Biochemist: How does a small protein grip a mostly hydrophobic stretch of helix with polar and charged groups around it? Our target is an ankyrin repeat domain-containing protein from Flavobacteriales.

Its sequence is: MKKILLLTILISLTTLNANEVDIVKDSISLKSKENYSLSAEEKALIAIKTDNYTYIESAIIDGLLSPKTLVNGKPLIIHAAIQDKPEMILLLASYGAMIIDPVCEKGKSIMEYAKENNSILAQAQIIVIRA

The starting minibinder, 94 residues long, is: SNITKKQFIEILRQLIKAANDAKSIKDVQDIVDVAIDGYHQVKAGEQPQAALDFLKRAKEQFKDVKNTPANVAKAIEDLKKLLQGTIMLMKAAN

Predicted structure:
Amino acid sequence: MKKILLLTILISLTTLNANEVDIVKDSISLKSKENYSLSAEEKALIAIKTDNYTYIESAIIDGLLSPKTLVNGKPLIIHAAIQDKPEMILLLASYGAMIIDPVCEKGKSIMEYAKENNSILAQAQIIVIRA
Amino acid sequence: SNITKKQFIEILRQLIKAANDAKSIKDVQDIVDVAIDGYHQVKAGEQPQAALDFLKRAKEQFKDVKNTPANVAKAIEDLKKLLQGTIMLMKAAN
């Protein structure tokens, strides 16, 4: 069929040699430049995903973030609960994020998020902190 | 008879290792049952109800799960987290 042949030709035209290496180098450069322009909030989400405790702690100490900062309508500690990150929950709680029950903009609690996402260690950590 | 909280935590660590060798949902369920039985052997003053409630939820989570390779793999990972969470709850009861 003509569409399948055209797709096969297009795939062949994109299989590459030196040009592919140059495109990857340019993409790496752009990614590095975009990382420098990322907001403290965007970096915080990445840090939670990657267990970068150093960034979270330094950003709070340096005043770039509050432990209660909302990102996409949720406090950072709720993002940590969604991703089942018990040590990140503990870190954020140590800076006061659990003094008042954390809720999103719509009033949904950290425990509700942990249960919905099957975040087993996050649930245990929340229970420990609240005891 | 009665064991200490520290001895039970060590049993839970051994059960985490045993979870890696589970071959079926029944193996996972058996490990949860051993953990619950171990909890009931802990000295009465060292039995935090939160740890038992956490283990009982684990028992319900694996009820009626089909014994497929994908389900076994997921159940092993969930079981290890549940046992780790139980250790956290036991330690917090000091």

Structural biologist: It has to cover the greasy side chains while accommodating their polar neighbours. All the structures and binding effects we discuss are inferred by computation, not observed.

Biochemist: The first round is A92→F, in binder helix 4, where alanine rests against target V128. What happens?

Structural biologist: It ranks about the same, so the start remains our working design, the one each mutation is made on and compared with. Phenylalanine still meets only V128.

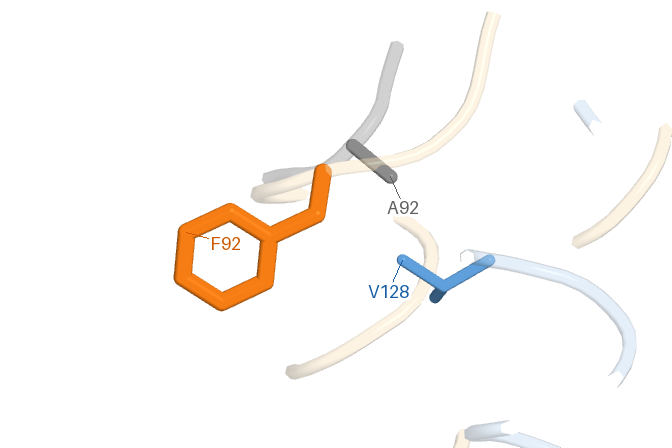
A92→F beside target V128, with the old side chain gray, the new one orange and target residues blue. Dashes in these pictures mark polar contacts in a single prediction; the discussion ignores those that don't recur across predictions.

Biochemist: And L89→I, on the same helix? Leucine contacts target I127.

Structural biologist: That ranks better and is kept. Isoleucine retains the contact, while binder F54 shifts from target I120 to I127. Branching nearer the backbone may improve the local fit.

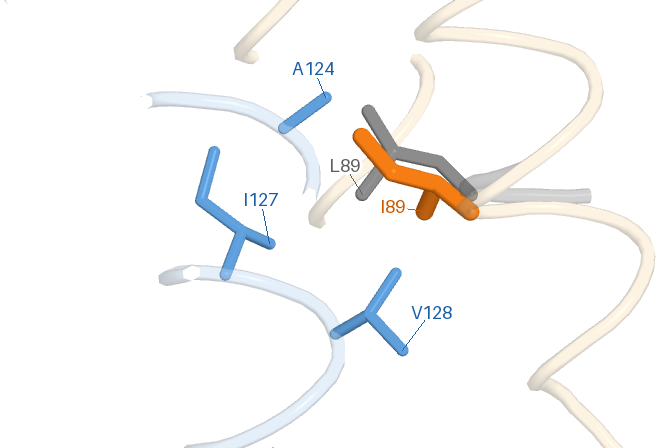
L89→I with target A124, I127 and V128.

Biochemist: What if I89→V shortens that side chain against target I127?

Structural biologist: It is expected to reduce affinity, so isoleucine stays. Valine only grazes target A124, I127 and V128, suggesting that reach matters along with branching.

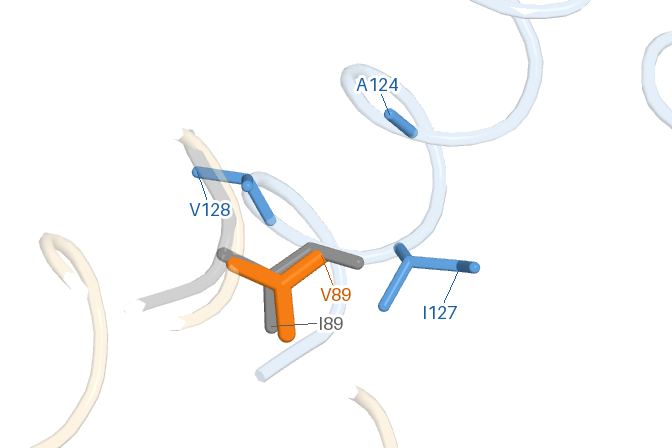
I89→V facing target A124, I127 and V128.

Biochemist: Binder R57, in helix 3, lies near target K115. What does R57→D do?

Structural biologist: By the model, the variant is more likely to bind, and it becomes the working design. Aspartate makes no stable target contact, so the benefit probably comes from removing repulsion between positive charges. Binder I89 also picks up target A124.

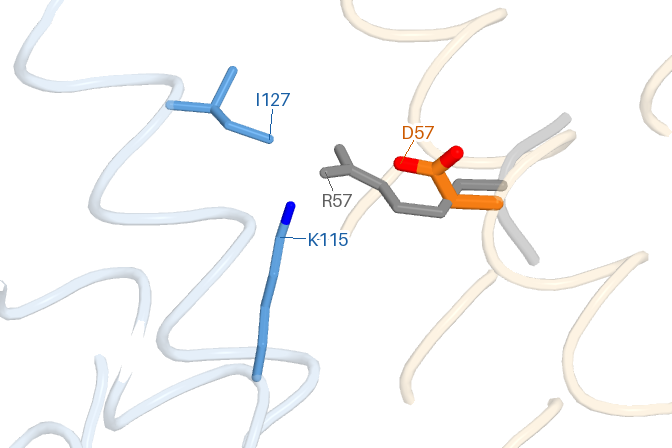
R57→D with target K115 and I127.

Biochemist: How about K81→Y in helix 4? Lysine forms a salt bridge with target D84 and lies against I120 and L121.

Structural biologist: It ranks far worse. Tyrosine keeps both hydrophobic contacts, and binder L82 settles against target I120, but the salt bridge is gone. That charge pair appears hard to replace with packing.

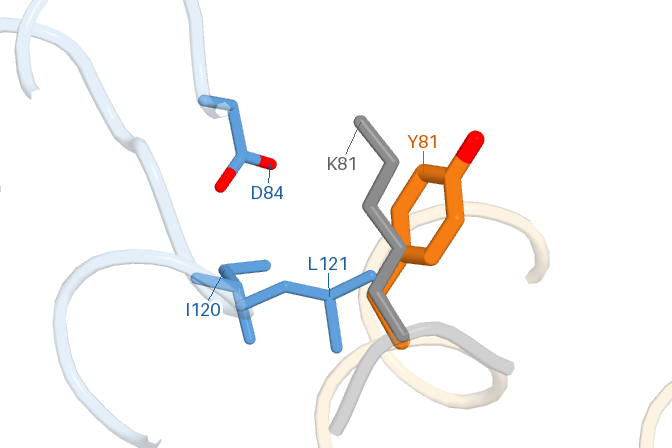
K81→Y among target D84, I120 and L121.

Biochemist: Back at the alanine touching target V128, what about A92→L?

Structural biologist: Predicted affinity is essentially unchanged, and alanine stays. Leucine reaches target A131 as well as V128, without evident benefit.

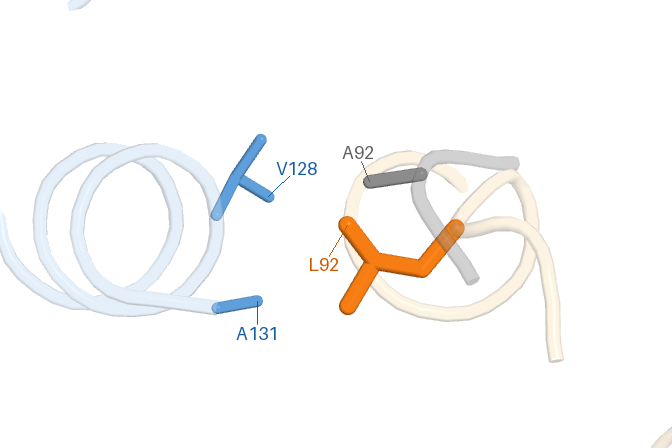
A92→L beside target V128 and A131.

Biochemist: Binder L82, in helix 4, only brushes target I120 in the working design. How does L82→W fare?

Structural biologist: It is expected to enhance affinity greatly and is carried forward. Tryptophan sits against I120, and its broad ring probably buries hydrophobic surface that leucine leaves exposed.

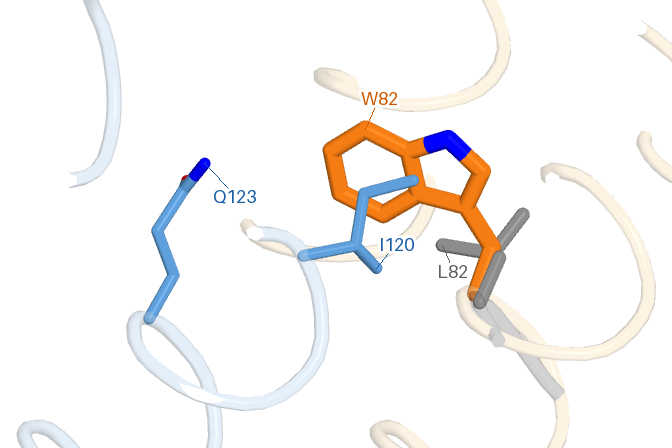
L82→W with target I120 and Q123.

Biochemist: And K81→W next door, replacing the lysine that contacts target D84, I120 and L121?

Structural biologist: That is far less likely to bind, by the model, so lysine remains. No reliable pose emerges to show new contacts, but tryptophan, like tyrosine, cannot supply the salt bridge.

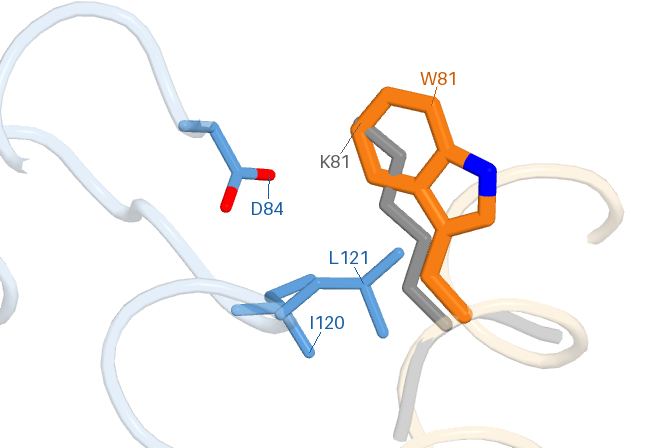
K81→W with target D84, I120 and L121.

Biochemist: Binder G85, in helix 4, lightly touches target L121 and A124. What comes of G85→K?

Structural biologist: It ranks far worse and is dropped. The model cannot place the binder with confidence. The helices may approach too closely here to admit a long, charged side chain.

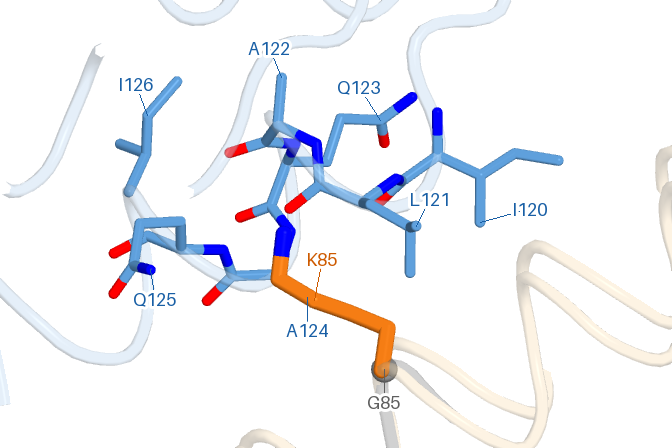
G85→K laid onto the earlier design's pose, with target residues I120 through I126.

Biochemist: What about A93→L? That alanine sits in a loop past helix 4, without a consistent target contact.

Structural biologist: This ranks better and joins the working design. Leucine reaches target A131, plausibly extending the hydrophobic interface at its edge.

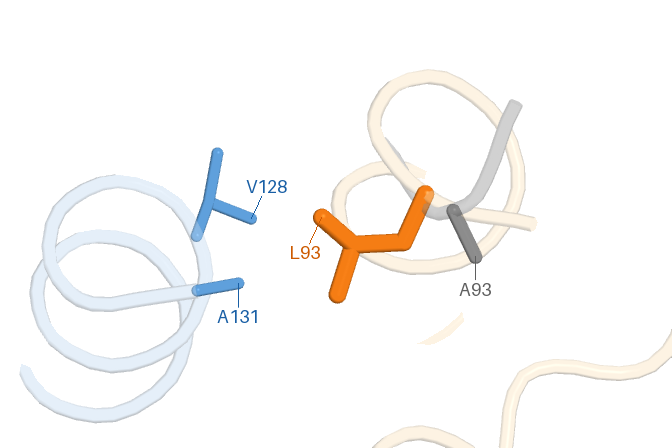
A93→L near target V128 and A131.

Biochemist: Does L93→I change anything, with leucine now against target A131?

Structural biologist: The ranking is about level, so leucine stays. Isoleucine also meets A131, suggesting that branching matters little here.

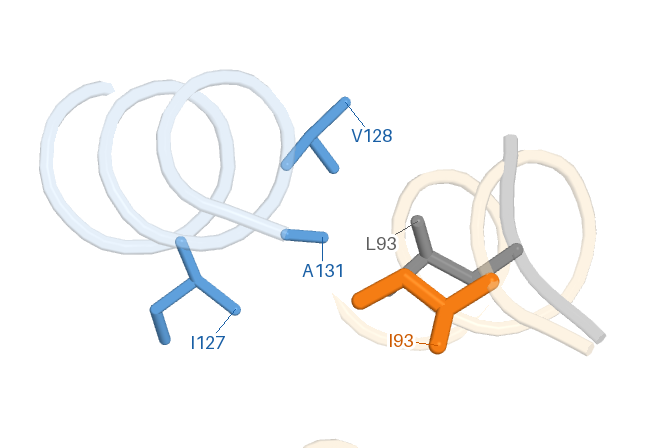
L93→I with target I127, V128 and A131.

Biochemist: Binder F54, in helix 3, now spans target I120, Q123, A124 and I127. What does F54→N do?

Structural biologist: It is expected to reduce affinity sharply, so phenylalanine is retained. Asparagine holds no lasting target contact, although binder Q84 gains one with target L121. A small polar amide presumably cannot replace the ring's broad nonpolar surface.

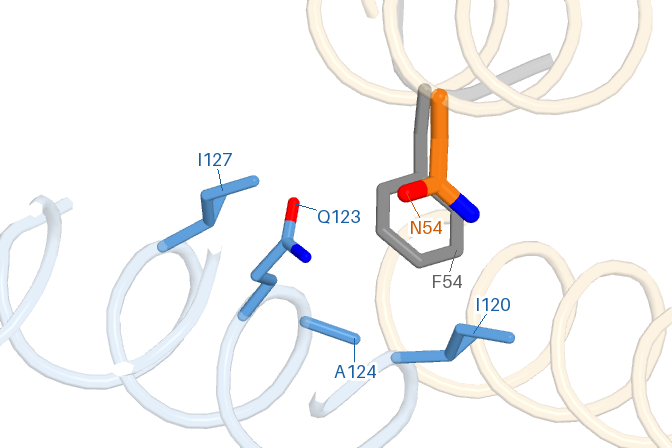
F54→N facing target I120, Q123, A124 and I127.

Biochemist: This round repeats A92→L on the current working design, where alanine still touches target V128. What is the outcome?

Structural biologist: Here it ranks worse and is set aside. Leucine contacts only V128. Binder L93 now occupies target A131, so the two leucines may crowd each other, though the contacts don't establish that.

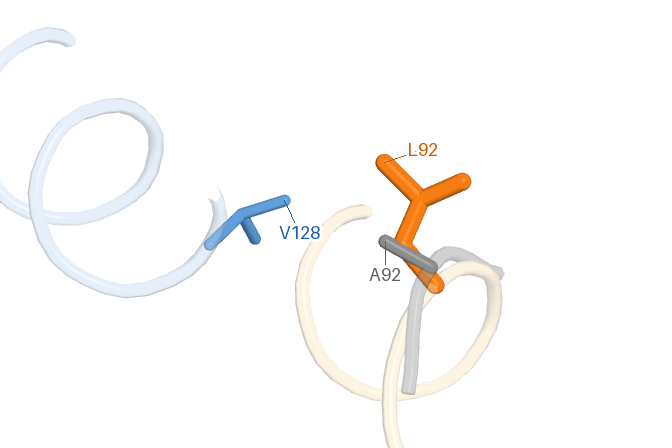
A92→L beside target V128.

Biochemist: And L93→M, in place of the leucine on target A131?

Structural biologist: By the model it is about as likely to bind, and leucine remains. Methionine keeps the A131 contact, so several sizeable hydrophobic side chains seem to serve.

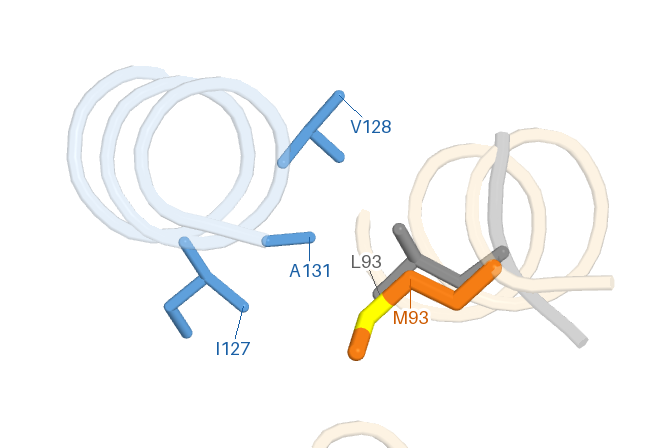
L93→M with target I127, V128 and A131.

Biochemist: What about G85→D, putting an acid where glycine skims target L121 and A124?

Structural biologist: That ranks far worse, and glycine stays. There is no dependable pose. Since both charges fare badly, the likely trouble is lack of room or the cost of burying any charge.

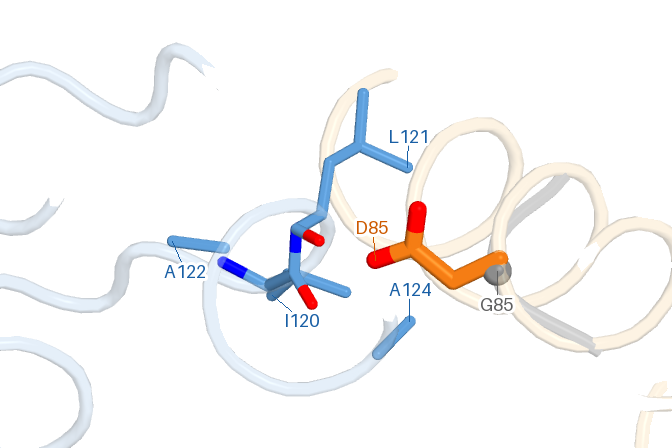
G85→D laid onto the earlier design's pose, with target I120, L121, A122 and A124.

Biochemist: Binder M88, in helix 4, lies across target A124 and Q125. How does M88→E compare?

Structural biologist: The model makes it less likely to bind, so it is not kept. Glutamate merely grazes target V128, while binder Q84 gains contact with target L121. A carboxylate probably suits this largely nonpolar patch poorly.

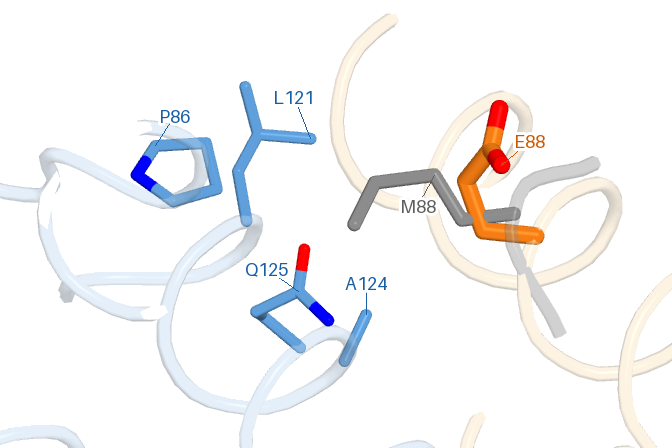
M88→E with target P86, L121, A124 and Q125.

Biochemist: And K74→T? That helix 4 lysine has only a glancing contact with target N118.

Structural biologist: Expected affinity hardly moves, and the working design stands. Threonine has no persistent target contact, so this position seems peripheral.

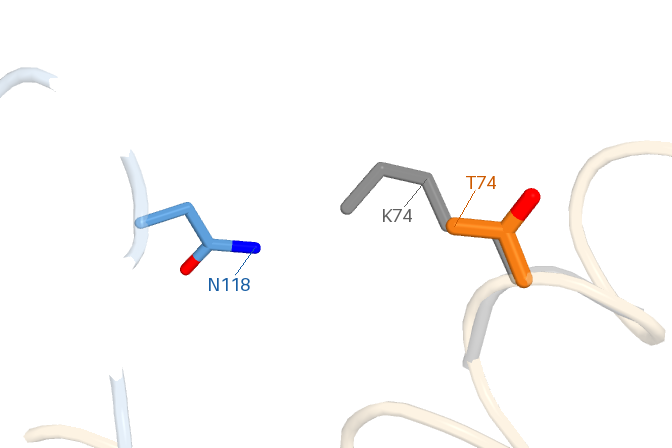
K74→T near target N118.

Biochemist: What happens with M88→I, replacing the methionine on target A124 and Q125?

Structural biologist: It ranks about the same, leaving methionine in place. Isoleucine lightly touches target P86, L121, Q125 and V128, and binder I89 gains target V128. Looser packing at 88 seems tolerable, which points to charge as glutamate's problem.

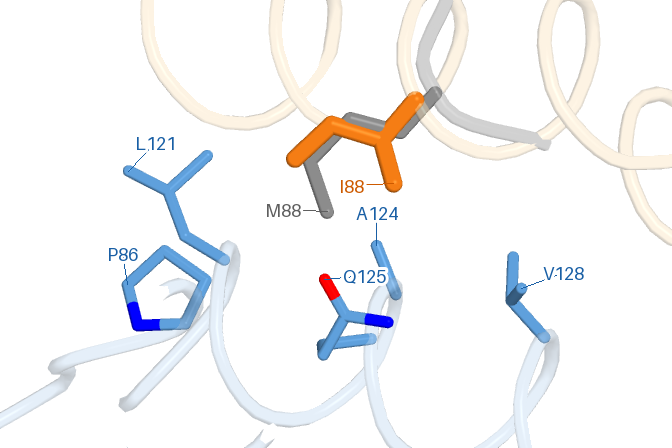
M88→I among target P86, L121, Q125 and V128.

Biochemist: Which design is best overall?

Structural biologist: The one carrying R57→D/L82→W/L89→I/A93→L. It ranks far better than the start, and its interface is predicted with confidence.

Its sequence is: SNITKKQFIEILRQLIKAANDAKSIKDVQDIVDVAIDGYHQVKAGEQPQAALDFLKDAKEQFKDVKNTPANVAKAIEDLKKWLQGTIMIMKALN

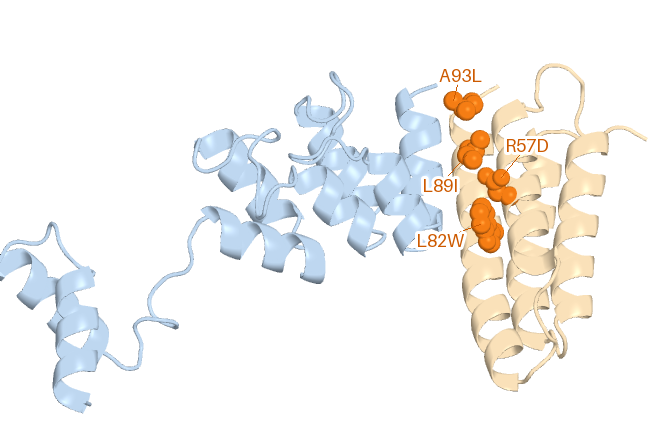
The whole final complex, with the target pale blue, the binder pale orange and side chains that differ from the start as orange spheres.

Biochemist: So what does this target want from a binder?

Structural biologist: The predictions favor hydrophobic cover along the target helix from I120 to V128. On the binder, that means aromatic rings at 54 and 82, isoleucine at 89, and methionine or isoleucine at 88, with leucine, isoleucine or methionine at 93 reaching target A131. They also favor binder K81, whose charged tip pairs with target D84 while its carbon chain meets I120 and L121. Binder D78 hydrogen-bonds to target N118 and touches I120, though no round tests it.

Where the helices meet, the predictions favor keeping binder G85, and enlarging A92 brings no gain. They disfavor charged side chains at 85, glutamate at 88, asparagine at 54, a shorter side chain at 89, a ring in place of K81, and a positive charge at 57 beside target K115.